# Mutating a minibinder against a DUF3168 domain-containing protein

The target was a DUF3168 domain-containing protein from Betaproteobacteria.

Target sequence: MSLFALVKASPACTALLGANPVRLFEFGTAPELQTLPYATYQELYVRPANVLEGAPSTDHVKYQIDLWSTTATEARALGKAIRRAIDSVGIVTFFQNTFDHEARLYRITLHYHQLERIEP

Starting binder: SPPAEARARIIRAARELAASPPPPDEIIMVEDLGPGVSEEFLALVLFYVRRPSARARRRLERFLARQSLEQLRRYERGVERIRELMERARRR

Here is the predicted structure of the unmutated complex.
Amino acid sequence: MSLFALVKASPACTALLGANPVRLFEFGTAPELQTLPYATYQELYVRPANVLEGAPSTDHVKYQIDLWSTTATEARALGKAIRRAIDSVGIVTFFQNTFDHEARLYRITLHYHQLERIEP
Amino acid sequence: SPPAEARARIIRAARELAASPPPPDEIIMVEDLGPGVSEEFLALVLFYVRRPSARARRRLERFLARQSLEQLRRYERGVERIRELMERARRR
């Protein structure tokens, strides 16, 4: 199940990111002047994870997810909602909450790992 | 051989962790595992621990087979640290 589908299916996520549309964008594609909070995702690497020849191809994919919010309370709520939505399928190995002083926004960065079946 | 023994000890430790998995919403952070422990290692261990299977074990074994003895010793310390963190999380 894709990251987008997991987030869209989560009421806690859509309560914060919207539902039509869900404000989750691939890195570099977010509309200018985006409503807050919003999130982006980016594939950081893709590695083969196949263990048997002749089996369906599987990749280990690592994502960076960035969450942008105006308040600490909202940032914490969004981070928790995202973590719960993706934790059923994959593994979070890094979580950092910072305040971006130039943008005056809270930024949460997550690294998310998922096994993905490779489609032809 | 020392690398094979190190790999076996890591697999045994991961199997023991799988017998008492952490709460689903607990995050184990890679920076908590000590120097030289990669996020890939942590992810592969937790893939196995949360959903044990022969495939998940083999993915971890294949990853370990590519590692030097020095790196395997760091991963041994890393998996022990994972155990400690999981144990603390269960007590809360």

None of these binders was made or assayed, so every structure and binding effect below is a prediction.

## The binder's loop and second helix

Ile28Trp+Met29Trp was expected to reduce affinity relative to the starting binder, the first baseline. In the binder's loop, Ile28 had only grazed target Val92 and Thr93, while Met29 lay against target Phe94 and Phe95. The tryptophans did much the same, so their bulk bought little. Farther away, binder Arg58 and Arg59 lost contact with target Val51.

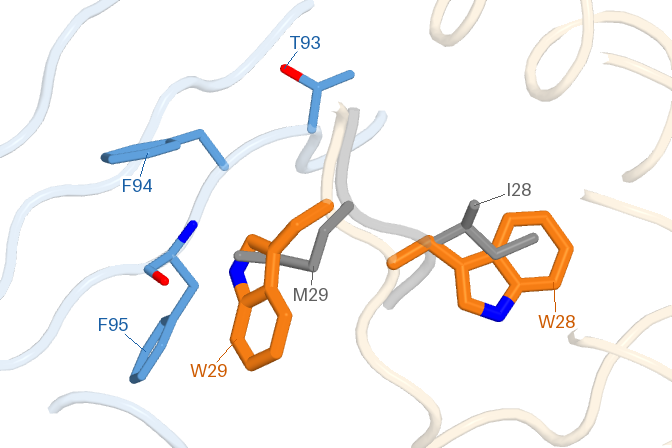
Ile28Trp+Met29Trp near target Thr93, Phe94 and Phe95, with old side chains gray, new ones orange and target residues blue. The close-ups each come from a single predicted structure, whose polar contacts are dashed; the description keeps to bonds found in a majority of the models.

With Glu39Phe, predicted affinity fell sharply. Glu39, on the binder's helix 2, had formed a salt bridge with target Lys62 and hydrogen bonds to target Thr93 and His111. A phenyl ring can do neither, which probably explains why no reliable bound arrangement emerged.

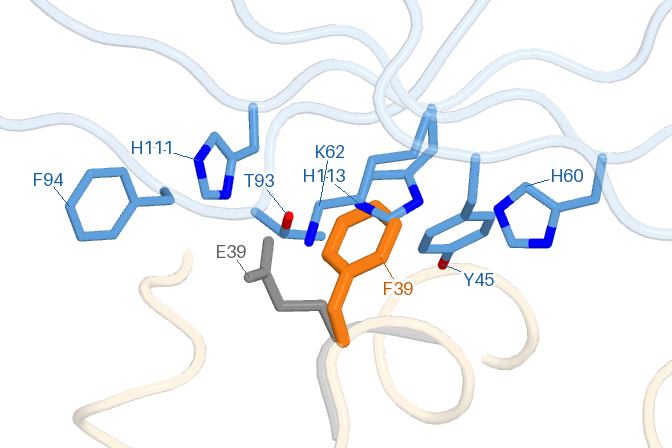
Glu39Phe laid onto the earlier pose, among target Lys62, Thr93, His111 and His113.

Ile27Glu+Glu39Asp left computed binding about unchanged, and the baseline stayed. Loop residue Ile27 had rested on target Arg83 and Val92; glutamate gave up Val92 but paired with the charge of Arg83. Asp39 kept target Lys62 and Thr93 and hydrogen-bonded to His113 instead of His111. Binder Asp25 lost its bonds to target Arg83 and Arg84, so gains and losses may have cancelled.

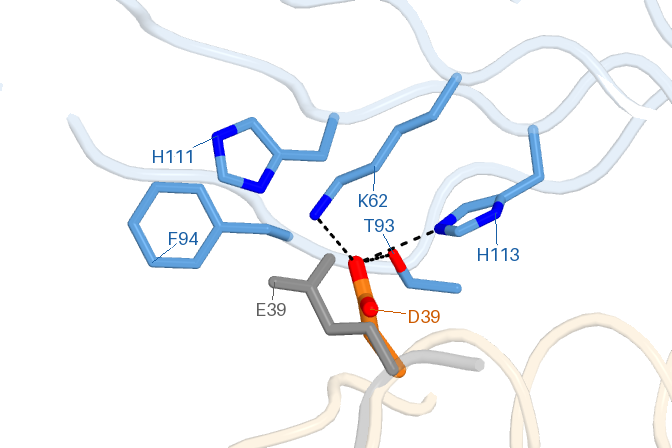
Glu39Asp beside target Lys62, Thr93, His111 and His113.

Leu42Met+Ala43Leu was expected to be a much weaker binder. These helix 2 positions still touched target Thr93 and His113, respectively, but Thr93 lost both its backbone hydrogen bond with binder Val30 and its hydrogen bond with binder Glu39. The longer side chains may have pushed the binder off this strand, though neither was tried alone.

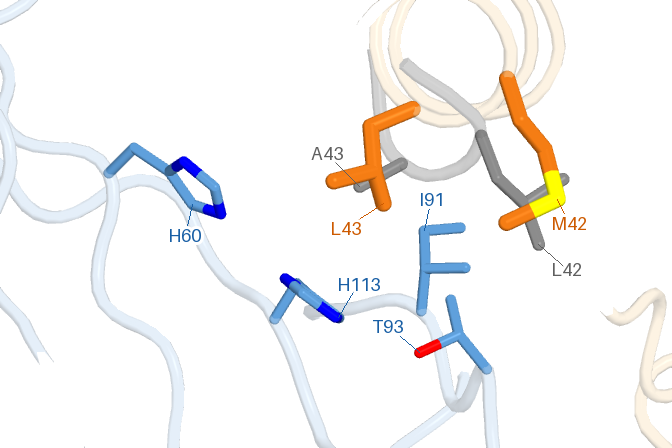
Leu42Met+Ala43Leu facing target His60, Ile91, Thr93 and His113.

## The loop and helix 3 on the flanks

Computed binding went down steeply for Glu31Val+Arg62Lys. The binder's loop residue Glu31 had just brushed target Phe94, and its Arg62, on helix 3, had hydrogen-bonded to the backbone of target Asn50. The mutant had no trustworthy docked structure, and those modest contacts don't explain so large a drop.

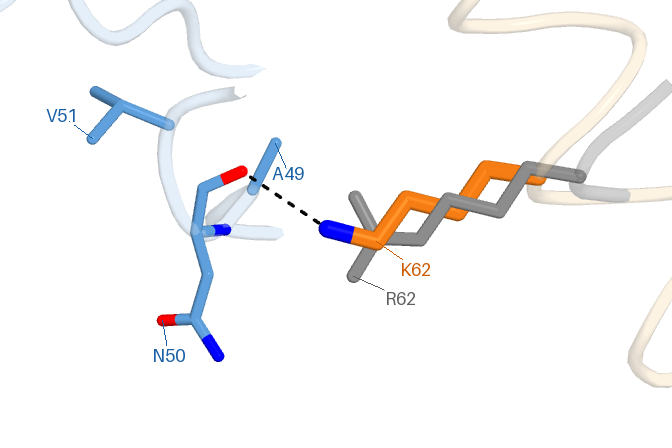
Arg62Lys near target Ala49, Asn50 and Val51.

Ile27Phe+Met29Asp was expected to enhance affinity and became the baseline. Where binder Ile27 had reached only target Arg83 and Val92, the phenylalanine also covered Thr93, Phe94 and Phe95. Asp29 made only glancing contact where methionine had packed. The ring plausibly took over this partly aromatic patch, but the gain belongs to the pair.

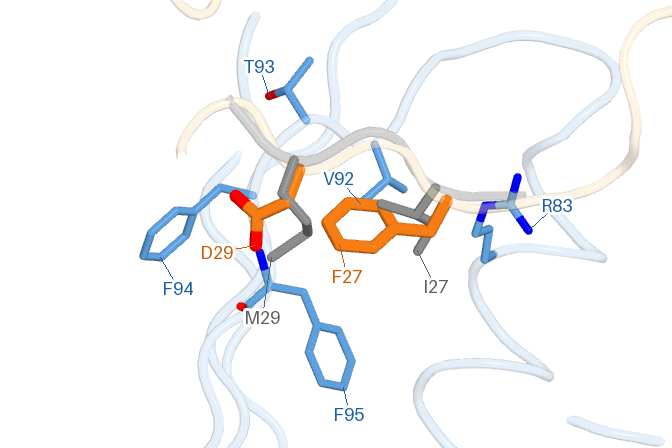
Ile27Phe+Met29Asp against target Arg83, Val92, Thr93, Phe94 and Phe95.

## Helix 2 and the target's histidines

Glu40Phe was predicted to be harmful. In this baseline, Glu40 on binder helix 2 leaned on target His60, and so did its replacement. However, binder Phe47 lost target Gly90, Ile91 and His113, suggesting that the added ring disturbed better packing farther along the helix.

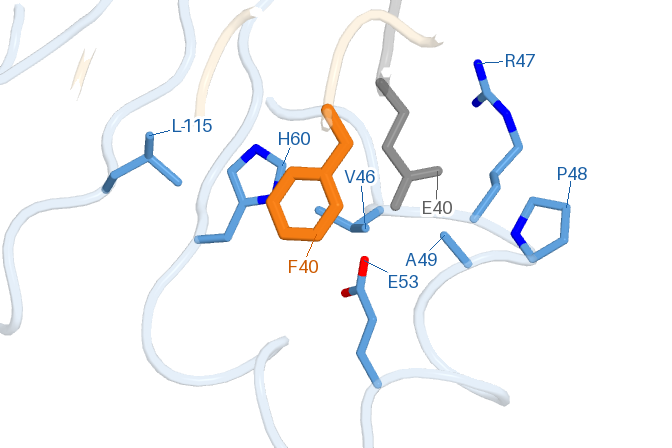
Glu40Phe near target Arg47, His60 and Leu115.

Ala43Pro+Arg59Tyr lowered predicted affinity greatly. Binder Pro43 added target His60 to the His113 contact alanine had made. On helix 3, Arg59 had touched only target Leu115, whereas tyrosine also reached Ala49, Thr58, His60 and the backbone of Arg47. Yet binder Val30 and Glu39 again lost their hydrogen bonds to target Thr93. Proline lacks the backbone NH that a helix uses and may have distorted helix 2, although the tyrosine could share the blame.

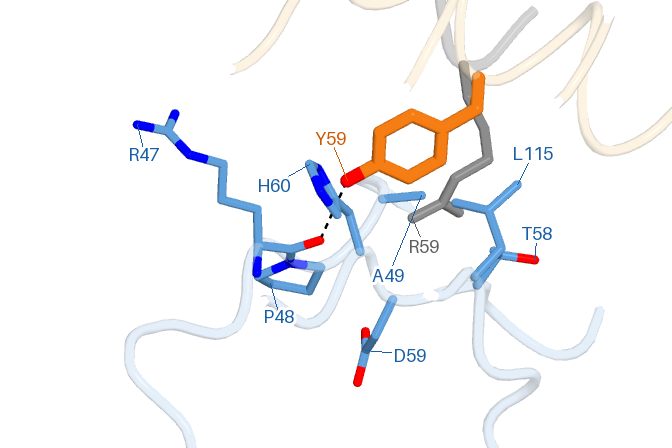
Arg59Tyr among target Arg47, Ala49, Thr58, His60 and Leu115.

Predicted affinity rose with Glu39Asp alone, and it was carried forward. The shorter acid kept the salt bridge to target Lys62 and the hydrogen bond to Thr93, while switching from His111 to His113. Binder Phe47 regained target His60, and binder Arg50 gained hydrogen bonds to the backbone of target Asp87 and Gly90. Removing one methylene seemingly let the helix seat better. The earlier mutant containing Asp39 had differed at positions 27 and 29, which may have masked the benefit.

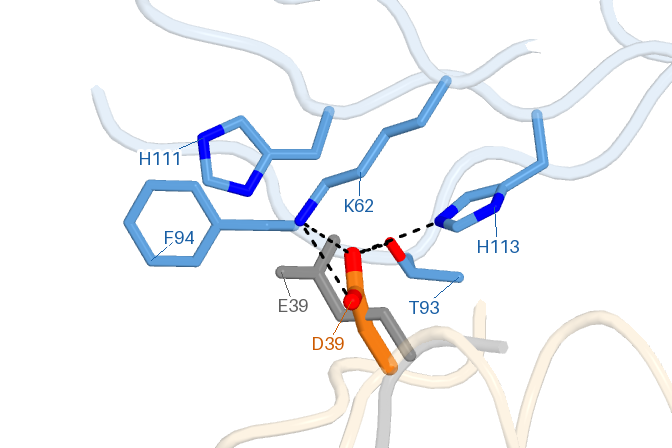
Glu39Asp with target Lys62, Thr93, His111 and His113.

## Along helix 2 and the loop beyond it

Arg51Lys was predicted to be harmless but no improvement, so the baseline was kept. Neither side chain at this binder loop position touched the target consistently, and the positive charge was preserved.

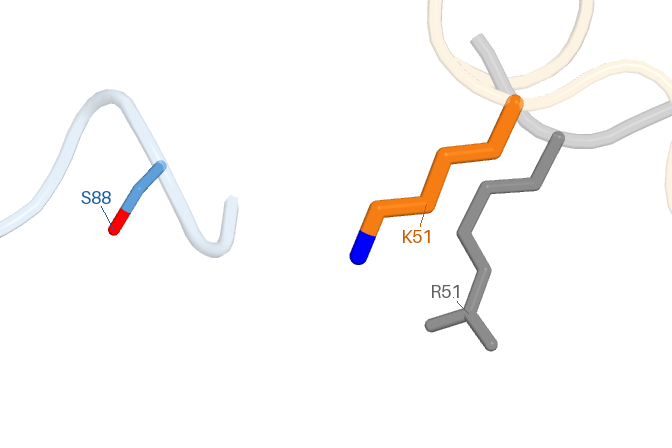
Arg51Lys near target Ser88.

Phe47Tyr was expected to reduce affinity severely. Phe47, on binder helix 2, had nestled among target His60, Ile91, His113, Gln114 and Leu115. Tyrosine retained only Leu115 of these and reached target Glu116, forming a hydrogen bond there. Binder Arg50 also lost both bonds to the target backbone. The site apparently could not accommodate a hydroxyl, and one new hydrogen bond was poor compensation.

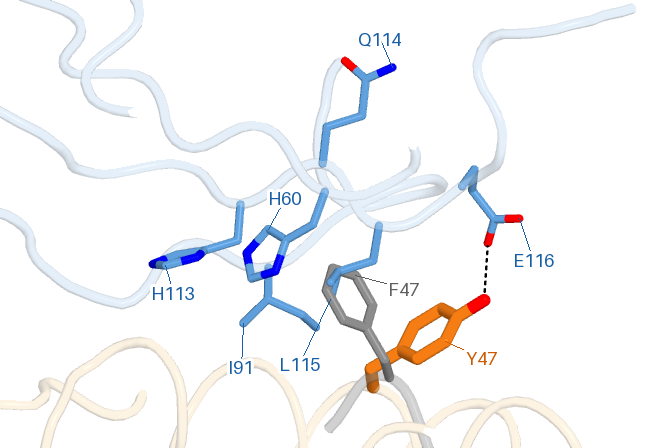
Phe47Tyr among target His60, Ile91, His113, Leu115 and Glu116.

For Asp39Val+Leu42Ile, computed binding went far down. Valine could not maintain the aspartate's salt bridge or hydrogen bonds and instead touched target Ile91 and His113. Binder position 42 moved from target Thr93 to Ile91, and the whole binder shifted, pulling its Phe27 off target Thr93 and Phe94. Losing the acid is a likely cause, as with Glu39Phe, but two β-branched residues could also have strained the helix.

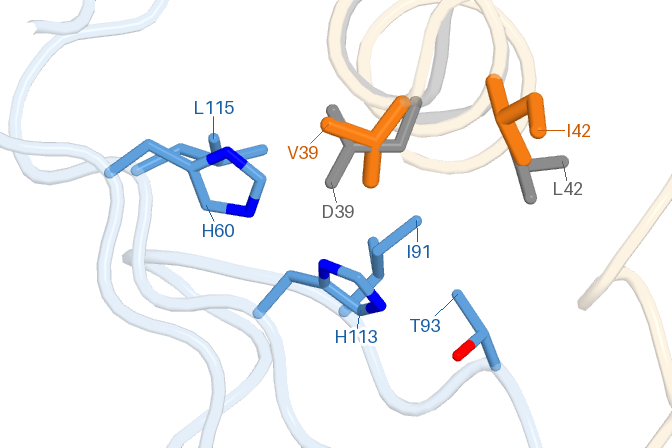
Asp39Val+Leu42Ile near target Ile91, Thr93 and His113, with the old binder laid onto the new pose.

Arg50His was predicted to be very harmful. Histidine at this helix 2 position still lay on target Ile91 but lost the arginine's hydrogen bonds to the backbone of target Asp87 and Gly90, presumably for lack of reach. The binder moved, and its Phe27 and Asp39 both came away from target Thr93.

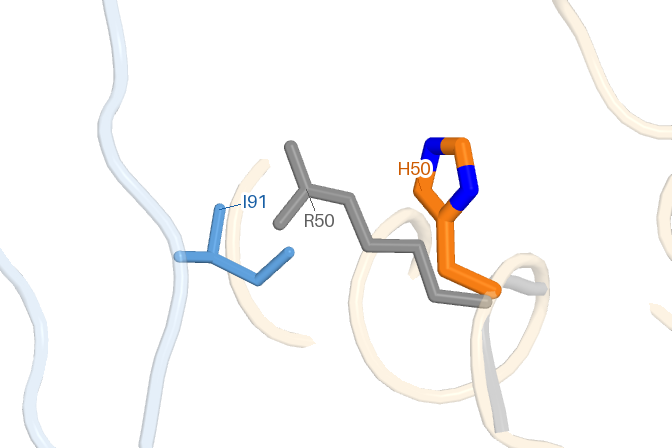
Arg50His beside target Ile91, with the old binder laid onto the new pose.

Glu40Met+Phe47Gln was expected to be a far weaker binder. In this baseline, binder Glu40 lay against target Tyr45 and formed a salt bridge with target Arg47; methionine traded both for His60. Gln47 kept only target Leu115 from the phenylalanine's cluster. The binding position changed, and binder Arg50 lost its bonds to the target backbone. The resemblance to Phe47Tyr points to position 47, though the lost salt bridge may have contributed.

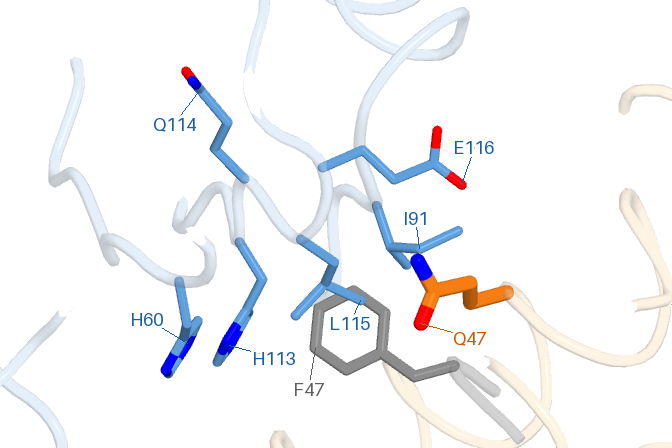
Phe47Gln among target His60, Ile91, His113 and Leu115.

## Outlying positions and the site at target Lys62

Arg51Lys+Met86Leu was predicted to be helpful and became the baseline. Neither the binder's loop position 51 nor position 86 on its helix 4 contacted the target steadily, before or after. Since Arg51Lys alone had been neutral, Leu86 or the combination was probably responsible. An effect on the binder's own fold is possible, but the contacts offer no explanation.

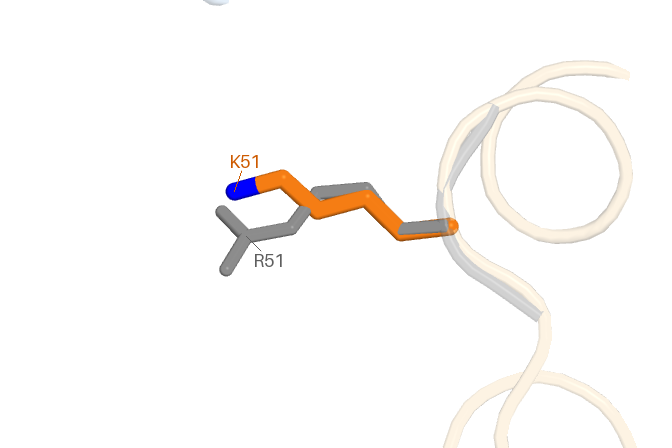
Arg51Lys, with no target residue close enough to be drawn.

With Asp39Glu, predicted affinity fell, and the baseline stood. The longer acid kept target Lys62 and Thr93 but returned from His113 to His111. Binder Asp25 lost its backbone hydrogen bond to target Arg83, and binder Leu44 left target His60. This reversal supported the idea that length matters here as well as charge.

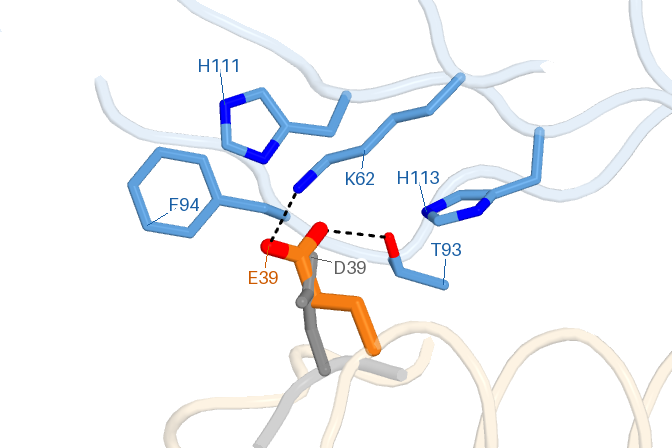
Asp39Glu beside target Lys62, Thr93, His111 and His113.

## What this target wants from a binder

The best design carried Ile27Phe+Met29Asp+Glu39Asp+Arg51Lys+Met86Leu. It was expected to bind far more strongly than the starting binder, and its interface was modelled with confidence.

Final binder: SPPAEARARIIRAARELAASPPPPDEFIDVEDLGPGVSDEFLALVLFYVRKPSARARRRLERFLARQSLEQLRRYERGVERIRELLERARRR

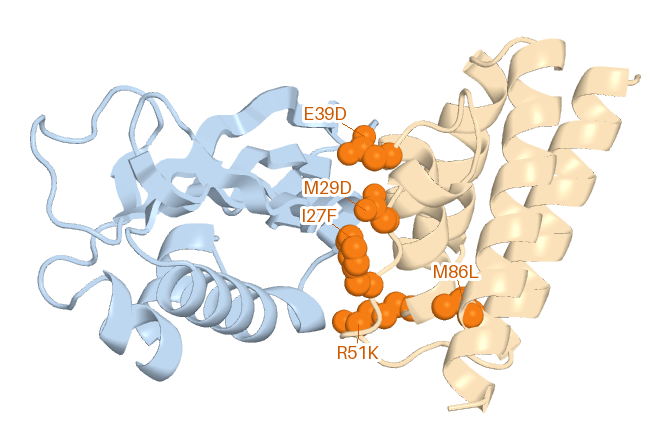
The whole final complex, with the target pale blue, the binder pale orange and side chains that differ from the start as orange spheres.

The predictions favored three anchors on binder helix 2. Position 39 needed an acid for target Lys62 and Thr93, preferably aspartate, which also bonded to His113. Position 47 suited phenylalanine, set among target His60, Ile91, His113, Gln114 and Leu115. Position 50 favored arginine, long enough to reach the backbone of target Asp87 and Gly90. Between these anchors, the models supported keeping Glu40 near target Arg47, Leu42 on Thr93 and a small Ala43 against His113.

In the binder's loop, the predictions favored Phe27, introduced together with Asp29, spread across target Arg83 and Val92 through Phe95. The backbone hydrogen bond from binder Val30 to target Thr93 also looked worth protecting, since two of the large predicted losses involved breaking it.

The computed results argued against hydrophobic residues at binder position 39, an aromatic ring at 40, polar replacements at 47 and histidine at 50. Less certainly, because they came in pairs, they also disfavored tryptophans at 28 and 29, leucine or proline at 43, and Glu31Val+Arg62Lys. New local contacts were repeatedly predicted not to pay when they came at the expense of established ones elsewhere.